Tuning a nanobody against a helix-turn-helix regulator

A phenylalanine stands out from a helix of the target, a helix-turn-helix transcriptional regulator from Fastidiosibacteraceae. Its ring offers an oily surface for a binder to lean on. All structures and binding effects here are computed, not measured, and may be mistaken.

Target sequence: MSISKNKLSAAQAISEITGHLYFGDMVKSLRMCDNISQAEMARSIGISRQYLCNIESGERKADVELALKFAEYLKHPKEFFISRLLEDQLYTAGLDYTITLKAS

Starting nanobody: QVQLVESGGGVVQAGGSLRLSCAASGSISNFIEMAWYRQAPGNVRRLVAAIYSPGGYINYEDSVRGRFTISRDNAENTVSLQMNSLKPEDTAIYYCNVWPFDRSTGKPYHSWGQGTQVTVSS

Here is the predicted structure of the unmutated complex.
């Protein structure tokens, strides 16, 4: 994994002033795009429905291992999911970076 | 507000090709995702291919990898899906999906096209 501070383009400069995509909101949005219930997803990845609900609402934070299970289940790139998880953690700590992961 | 204009669906024989196109309009310079989903008869809607803004990642459903190619034209805000070596199993309604980031709410939302029918006859 590597973390780098992005160089600003016009599009990225606009993104920096607009706001932050929280990890839980992303998970919920992608689940709903596939018409998958919380209960179905939670059962398939081996967590309680309430735990998934708390992740999606932001009341609980996912770790890397759980984020990998989310990415695999929802069939999105693991690098995208982990990048968003890390950006969310940095943002909560007051750091507004964009993270790009490279597979080795 | 994002408006989506889809084109390119139709009927084709197995082994044939189609190119789907979706033009996104409005104030939409910042997309987290531009994607194609499909819904086969009797099934739920599933991701087919996506391009993600941070990092430029591209993803394909396993069954279409190597046959379908997603591409994005940033100047035209257009996402396309080149579908080659089509199989009857590819028959579905294909939906354009874009995921802009809305600063006013700070929440993601997805915008969907009306869908375009792709029918692959054996």

The nanobody is numbered sequentially, not by an antibody scheme. The target's phenylalanine, Phe80, meets the binder's CDR1 and CDR2 loops, while CDR3 lies across the target's Leu21, Met26, Ser29 and Leu30. Each round is compared with the baseline, the best design so far.

Problem 1. Hypothetically, would Ile32Thr/Tyr57Glu make binding worse or better?

Solution. Worse, by prediction. The binder's Ile32, in CDR1, packs against the target's Leu21 and Phe80. Its Tyr57, in CDR2, touches target Glu79 and Phe80 and hydrogen-bonds to Ser83 and the Leu101 backbone. The variant cannot be placed reliably. Lost hydrophobic surface or an acid near Glu79 could be responsible.

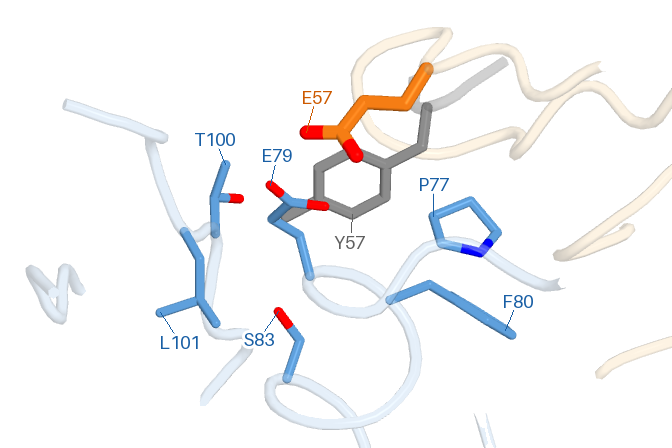
Tyr57Glu overlaid near target Glu79, Phe80 and Ser83, with the old side chain gray, the new one orange and target residues blue. Dashes in these pictures mark polar contacts in a single prediction; the text goes by what most predictions agree on, which may be fewer bonds.

Problem 2. Could you say whether Tyr52Phe is a favourable change?

Solution. No, it is predicted to be unfavourable. The binder's Tyr52, in CDR2, hydrogen-bonds to target His76 and rests against His76, Pro77 and Phe80. Phenylalanine keeps the ring but lacks the hydroxyl, and the pose becomes uncertain, suggesting that the hydrogen bond matters.

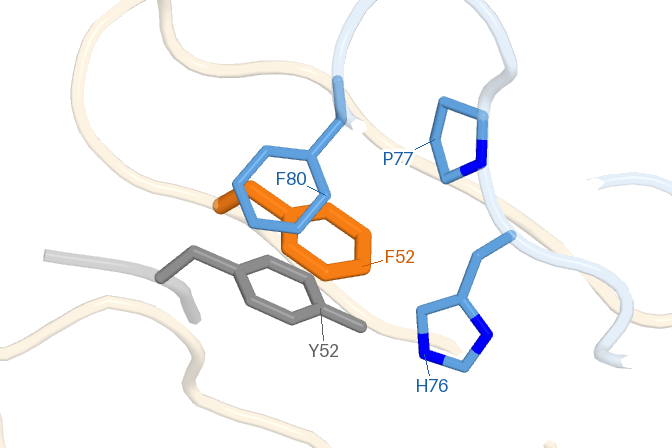
Tyr52Phe beside target His76, Pro77 and Phe80.

Problem 3. What is Tyr52Gly likely to do to binding?

Solution. Likely diminish it. Glycine removes both the hydroxyl and the ring that covers target Pro77 and Phe80, and no dependable pose emerges. It also makes the backbone more flexible, which may loosen CDR2.

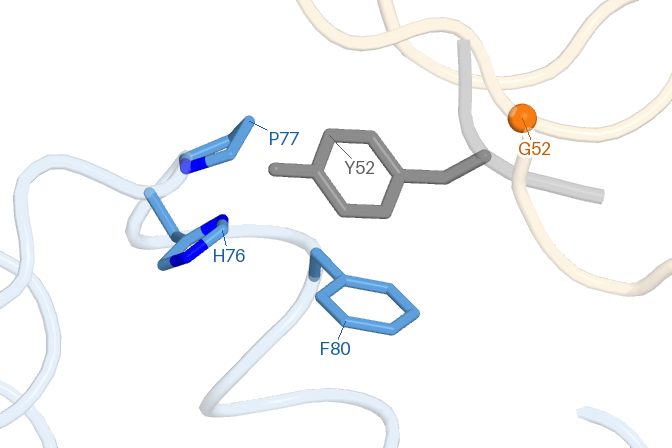
Tyr52Gly overlaid near target His76, Pro77 and Phe80.

Problem 4. Does the Arg103Thr variant bind more tightly or more loosely than the baseline?

Solution. More tightly, in the model, and it becomes the baseline. The binder's Arg103, in CDR3, lies against target Thr18, whereas threonine makes no lasting contact. The binder's Pro108 also slips off target Leu21. These lost contacts do not explain the gain.

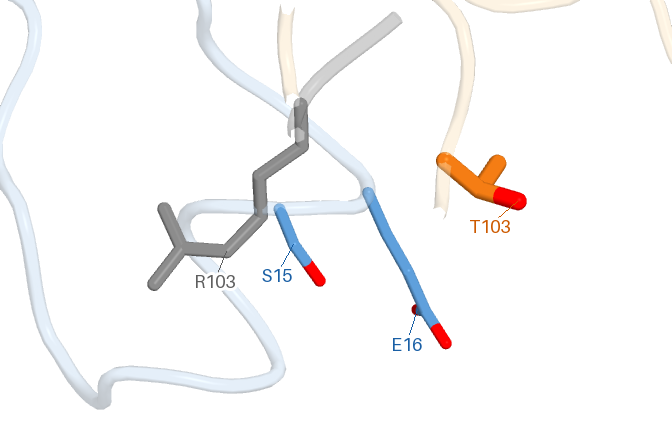
Arg103Thr in an overlay near target Ser15 and Glu16.

Problem 5. Would Tyr52Phe/Gly55Arg make the binder worse or better?

Solution. Far worse, by prediction, with no reliable pose. The binder again loses the hydroxyl that bonds to target His76. Its Gly55, in CDR2, only grazes target Thr100, and arginine adds bulk and charge there. That may compound the damage, but it is not tested alone.

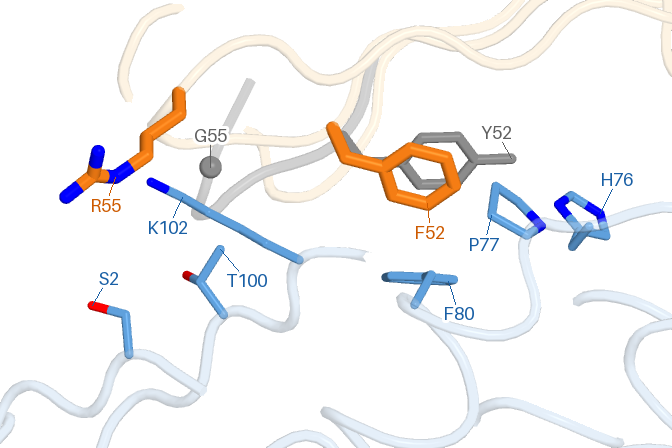
Tyr52Phe/Gly55Arg overlaid near target His76, Phe80, Thr100 and Lys102.

Problem 6. Is Asn59Tyr/Thr103Phe a favourable change?

Solution. No, it is predicted to be strongly unfavourable. The binder's Asn59, in CDR2, sits against target Pro77, while its Thr103 has no regular partner. With rings at both positions the binder's placement is uncertain. Crowding is plausible, but neither substitution can be singled out.

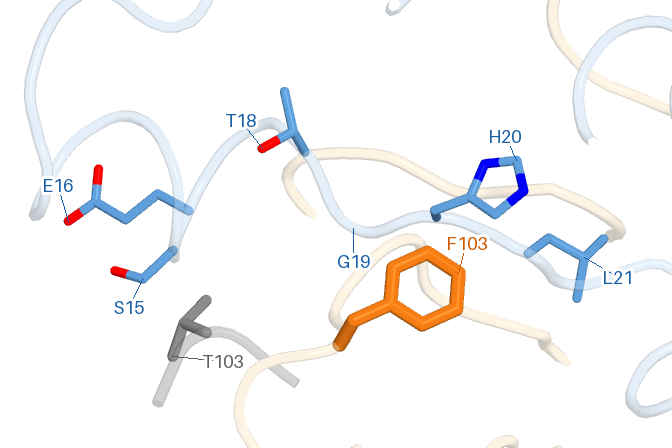
Thr103Phe overlaid near target Glu16, Thr18 and His20.

Problem 7. What is Pro54Tyr/Phe101Trp/His110Ala likely to do?

Solution. Likely diminish binding greatly. In the binder's CDR2, Pro54 touches target Arg84 and Thr98. In CDR3, Phe101 covers target Gly19 and His20, and His110 meets target Ser29 and Cys33. Two side chains grow and one shrinks, disturbing three patches at once, and no convincing pose results.

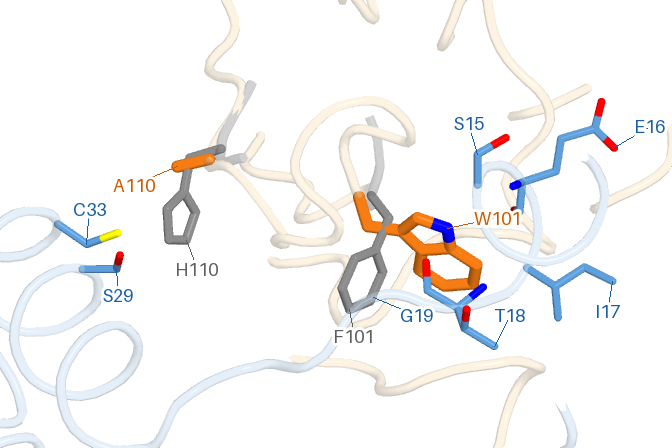
Phe101Trp/His110Ala overlaid near target Thr18, Gly19, Ser29 and Cys33.

Problem 8. Would you expect the Tyr57Phe variant to bind more tightly or more loosely?

Solution. More loosely, according to the prediction. In this baseline the binder's Tyr57 packs on target Pro77 without its earlier hydrogen bonds. Phenylalanine should be able to do likewise, yet the pose is unreliable. The contacts leave this unexplained.

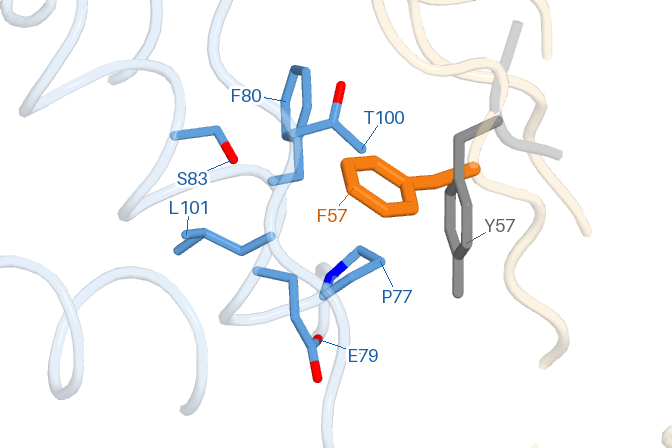
Tyr57Phe beside target Pro77, Glu79 and Phe80.

Problem 9. Hypothetically, would Tyr52Asn/Tyr57Thr/Pro108Ser make binding worse or better?

Solution. Far worse, in the model, and the binder cannot be positioned with confidence. Small polar side chains replace the CDR2 rings around target Pro77 and Phe80, probably leaving that surface poorly covered. The binder's Pro108, here just brushing target Leu21, changes too, so the cause cannot be isolated.

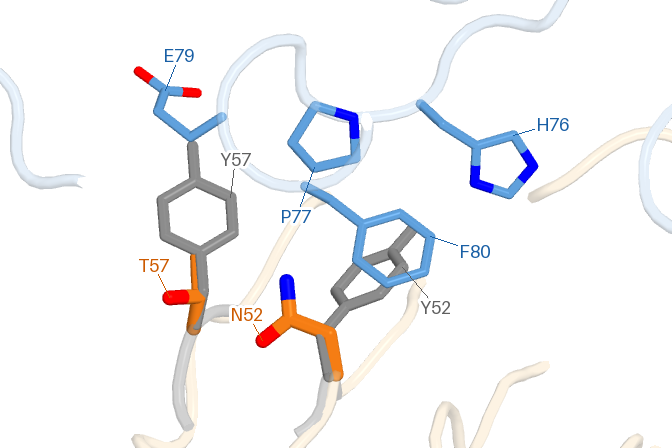
Tyr52Asn/Tyr57Thr overlaid near target His76, Pro77 and Phe80.

Problem 10. Could you say whether Thr103Arg/His110Phe is favourable?

Solution. No, the prediction is strongly unfavourable, with no trustworthy pose. Arginine undoes the gain of round 4. Phenylalanine removes the polar ring nitrogens of the binder's His110, which lies against target Ser29 and Cys33, and may suit that spot less well. Their separate effects here are unknown.

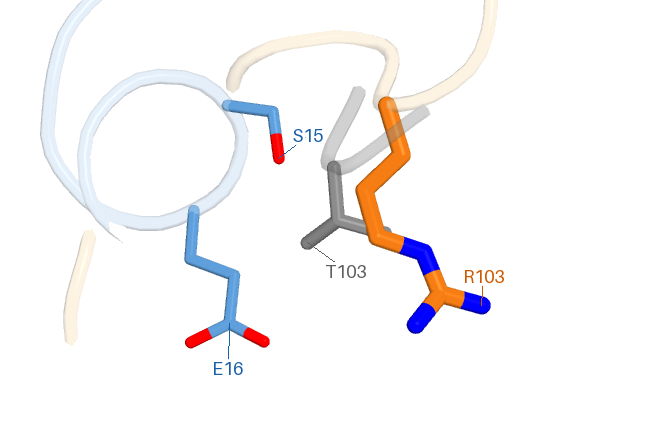
Thr103Arg overlaid near target Ser15 and Glu16.

Problem 11. What is Tyr57Leu/Phe101Tyr likely to do to binding?

Solution. Likely enhance it greatly, and the pair enters the baseline. The binder's Leu57 keeps the contact with target Pro77, where a branched aliphatic side chain may fit better than a ring. The binder's ring at 101 shifts from target Gly19 and His20 to Thr18 and Gly19, bringing a hydroxyl to this polar loop. Either substitution, or both, could supply the gain.

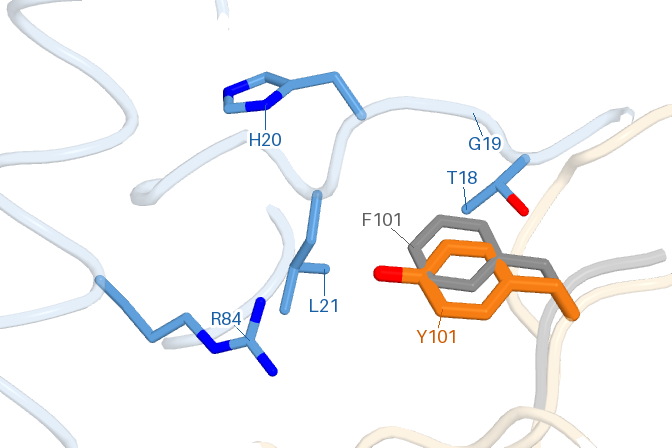
Phe101Tyr beside target Thr18, Gly19 and His20.

Problem 12. Does the Asn30Asp/Glu33Tyr/Ser104Asn variant bind more tightly or more loosely?

Solution. More tightly, by prediction, and all three are carried forward. In the binder's CDR1, Glu33 only skims target Leu30 and His76, whereas Tyr33 packs on Leu30. The binder's Asp30 gives up asparagine's hydrogen bond to target Thr18 and sits near the like-charged Glu16. In CDR3, Asn104 loses serine's faint touch on target Ile17. Replacing a charge with a ring beside leucine plausibly outweighs these costs, though it is not tested separately.

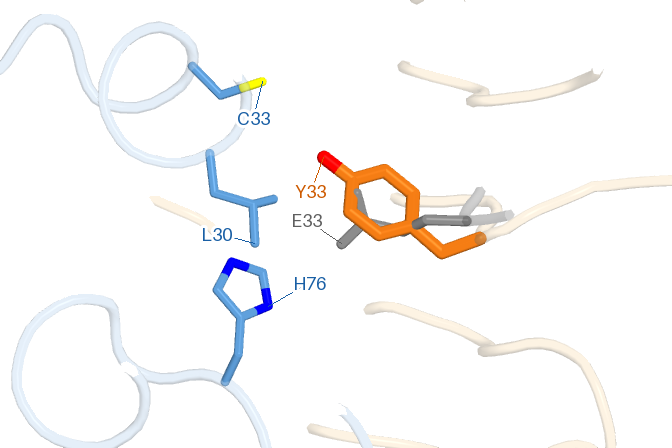
Glu33Tyr beside target Leu30, Cys33 and His76.

Problem 13. Would Thr103Arg/Pro108Ser make binding worse or better?

Solution. Far worse, as modelled. In this baseline the binder's Pro108 again packs on target Leu21, and its Thr103 grazes target Ile17. Neither replacement holds a contact, so CDR3 loses a hydrophobic foothold and gains nothing.

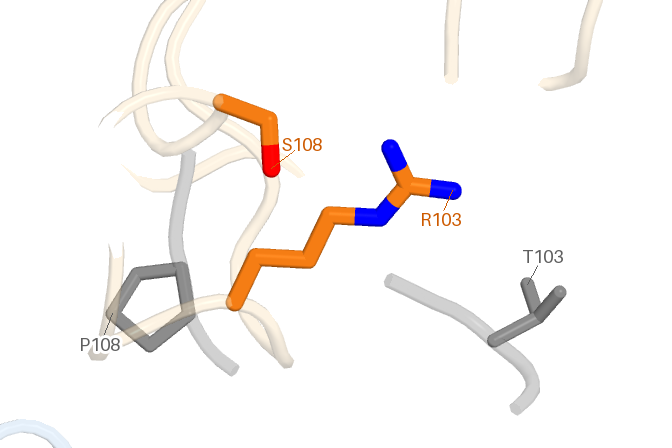
Pro108Ser/Thr103Arg in an overlay, with no target residue close enough to draw.

Problem 14. Is Met34Leu/Thr103Arg/Pro108Ser a favourable change?

Solution. No, it is predicted to be strongly unfavourable. The binder's position 34, in CDR1, has no stable target contact with either side chain. Arg103 merely brushes target Thr98, and Ser108 target Leu21. The binder's Tyr52 gains packing on target His76 and its Tyr101 hydrogen-bonds to the target's Gly19 backbone, but these additions apparently do not compensate.

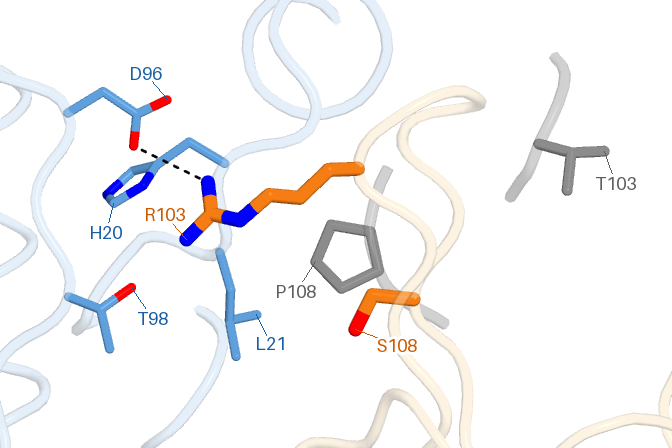
Pro108Ser/Thr103Arg near target His20, Leu21, Asp96 and Thr98.

Problem 15. What is Pro108Ser alone likely to do?

Solution. Likely diminish binding greatly. The contact with target Leu21 disappears and the pose shifts. Proline offers a nonpolar ring and restrains the backbone, so serine probably costs CDR3 both packing and shape. This substitution could account for much of the loss in rounds 13 and 14.

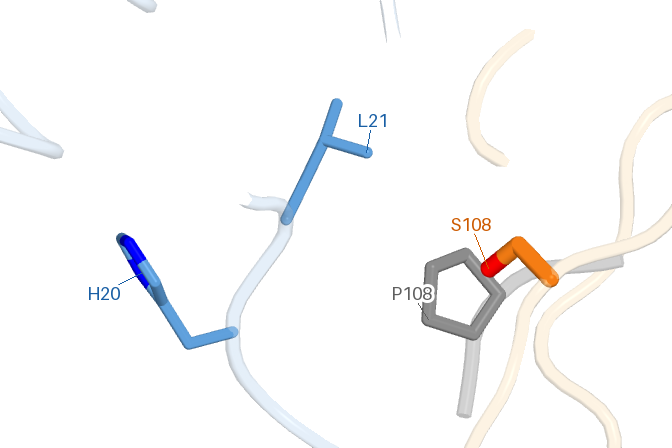
Pro108Ser near target His20 and Leu21.

Problem 16. Would you expect the Met34Leu/Thr103Arg variant to bind more tightly or more loosely?

Solution. More loosely, in the prediction, though the drop is smaller than with Pro108Ser included. Neither new residue holds on to the target, and only threonine's light touch on target Ile17 is lost. The contacts explain little, but the result agrees with round 4 in favouring threonine.

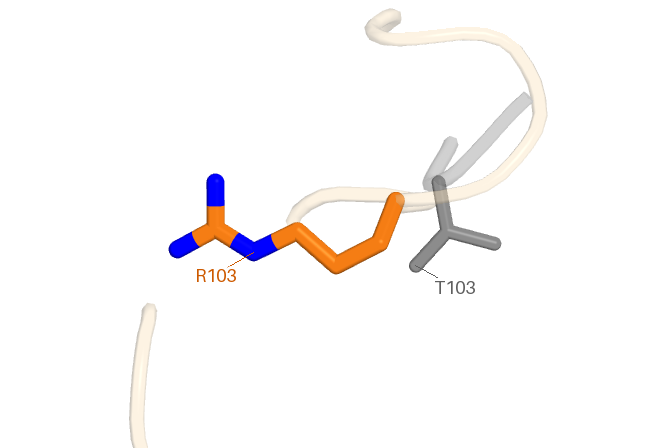
Thr103Arg, with no target residue close enough to draw.

The best design overall comes from round 12 and carries Asn30Asp/Glu33Tyr/Tyr57Leu/Phe101Tyr/Arg103Thr/Ser104Asn. It is predicted to bind far better than the start, with a confidently modelled interface.

Final nanobody: QVQLVESGGGVVQAGGSLRLSCAASGSISDFIYMAWYRQAPGNVRRLVAAIYSPGGLINYEDSVRGRFTISRDNAENTVSLQMNSLKPEDTAIYYCNVWPYDTNTGKPYHSWGQGTQVTVSS

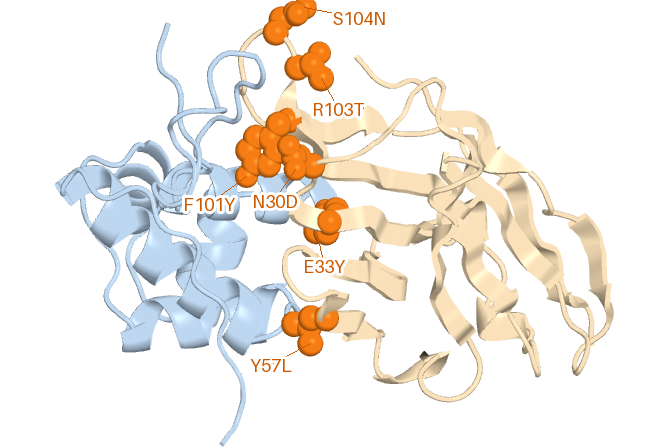
The final complex, with the target pale blue, the binder pale orange and the side chains that differ from the start as orange spheres.

What does this target want? Around its His76, Pro77 and Phe80, the predictions favour a binder with tyrosine at 52, supplying both a ring and a hydrogen bond. They favour leucine at 57, introduced together with tyrosine at 101, although Tyr101 keeps no steady contact in the final model. The binder's Asn59 also touches target Pro77 and hydrogen-bonds to the Lys75 backbone.

On the target's Leu21, Met26 and Leu30, the predictions favour nonpolar cover, provided by the binder's Ile32, Tyr33, Trp99 and Pro108. Trp99 reaches all three, though it is never varied. Target Cys33 is surrounded by the binder's His110 and framework Tyr37 and Trp112, with framework Arg45 bonding to its backbone.

The predictions most clearly disfavour removing the binder's Tyr52 hydroxyl or replacing its Pro108 with serine. They also prefer leucine or tyrosine to phenylalanine at 57, and threonine to arginine at 103. The binder's Asp30 remains close to the target's Glu16, so its presence in the best design does not show that the target welcomes an acid there.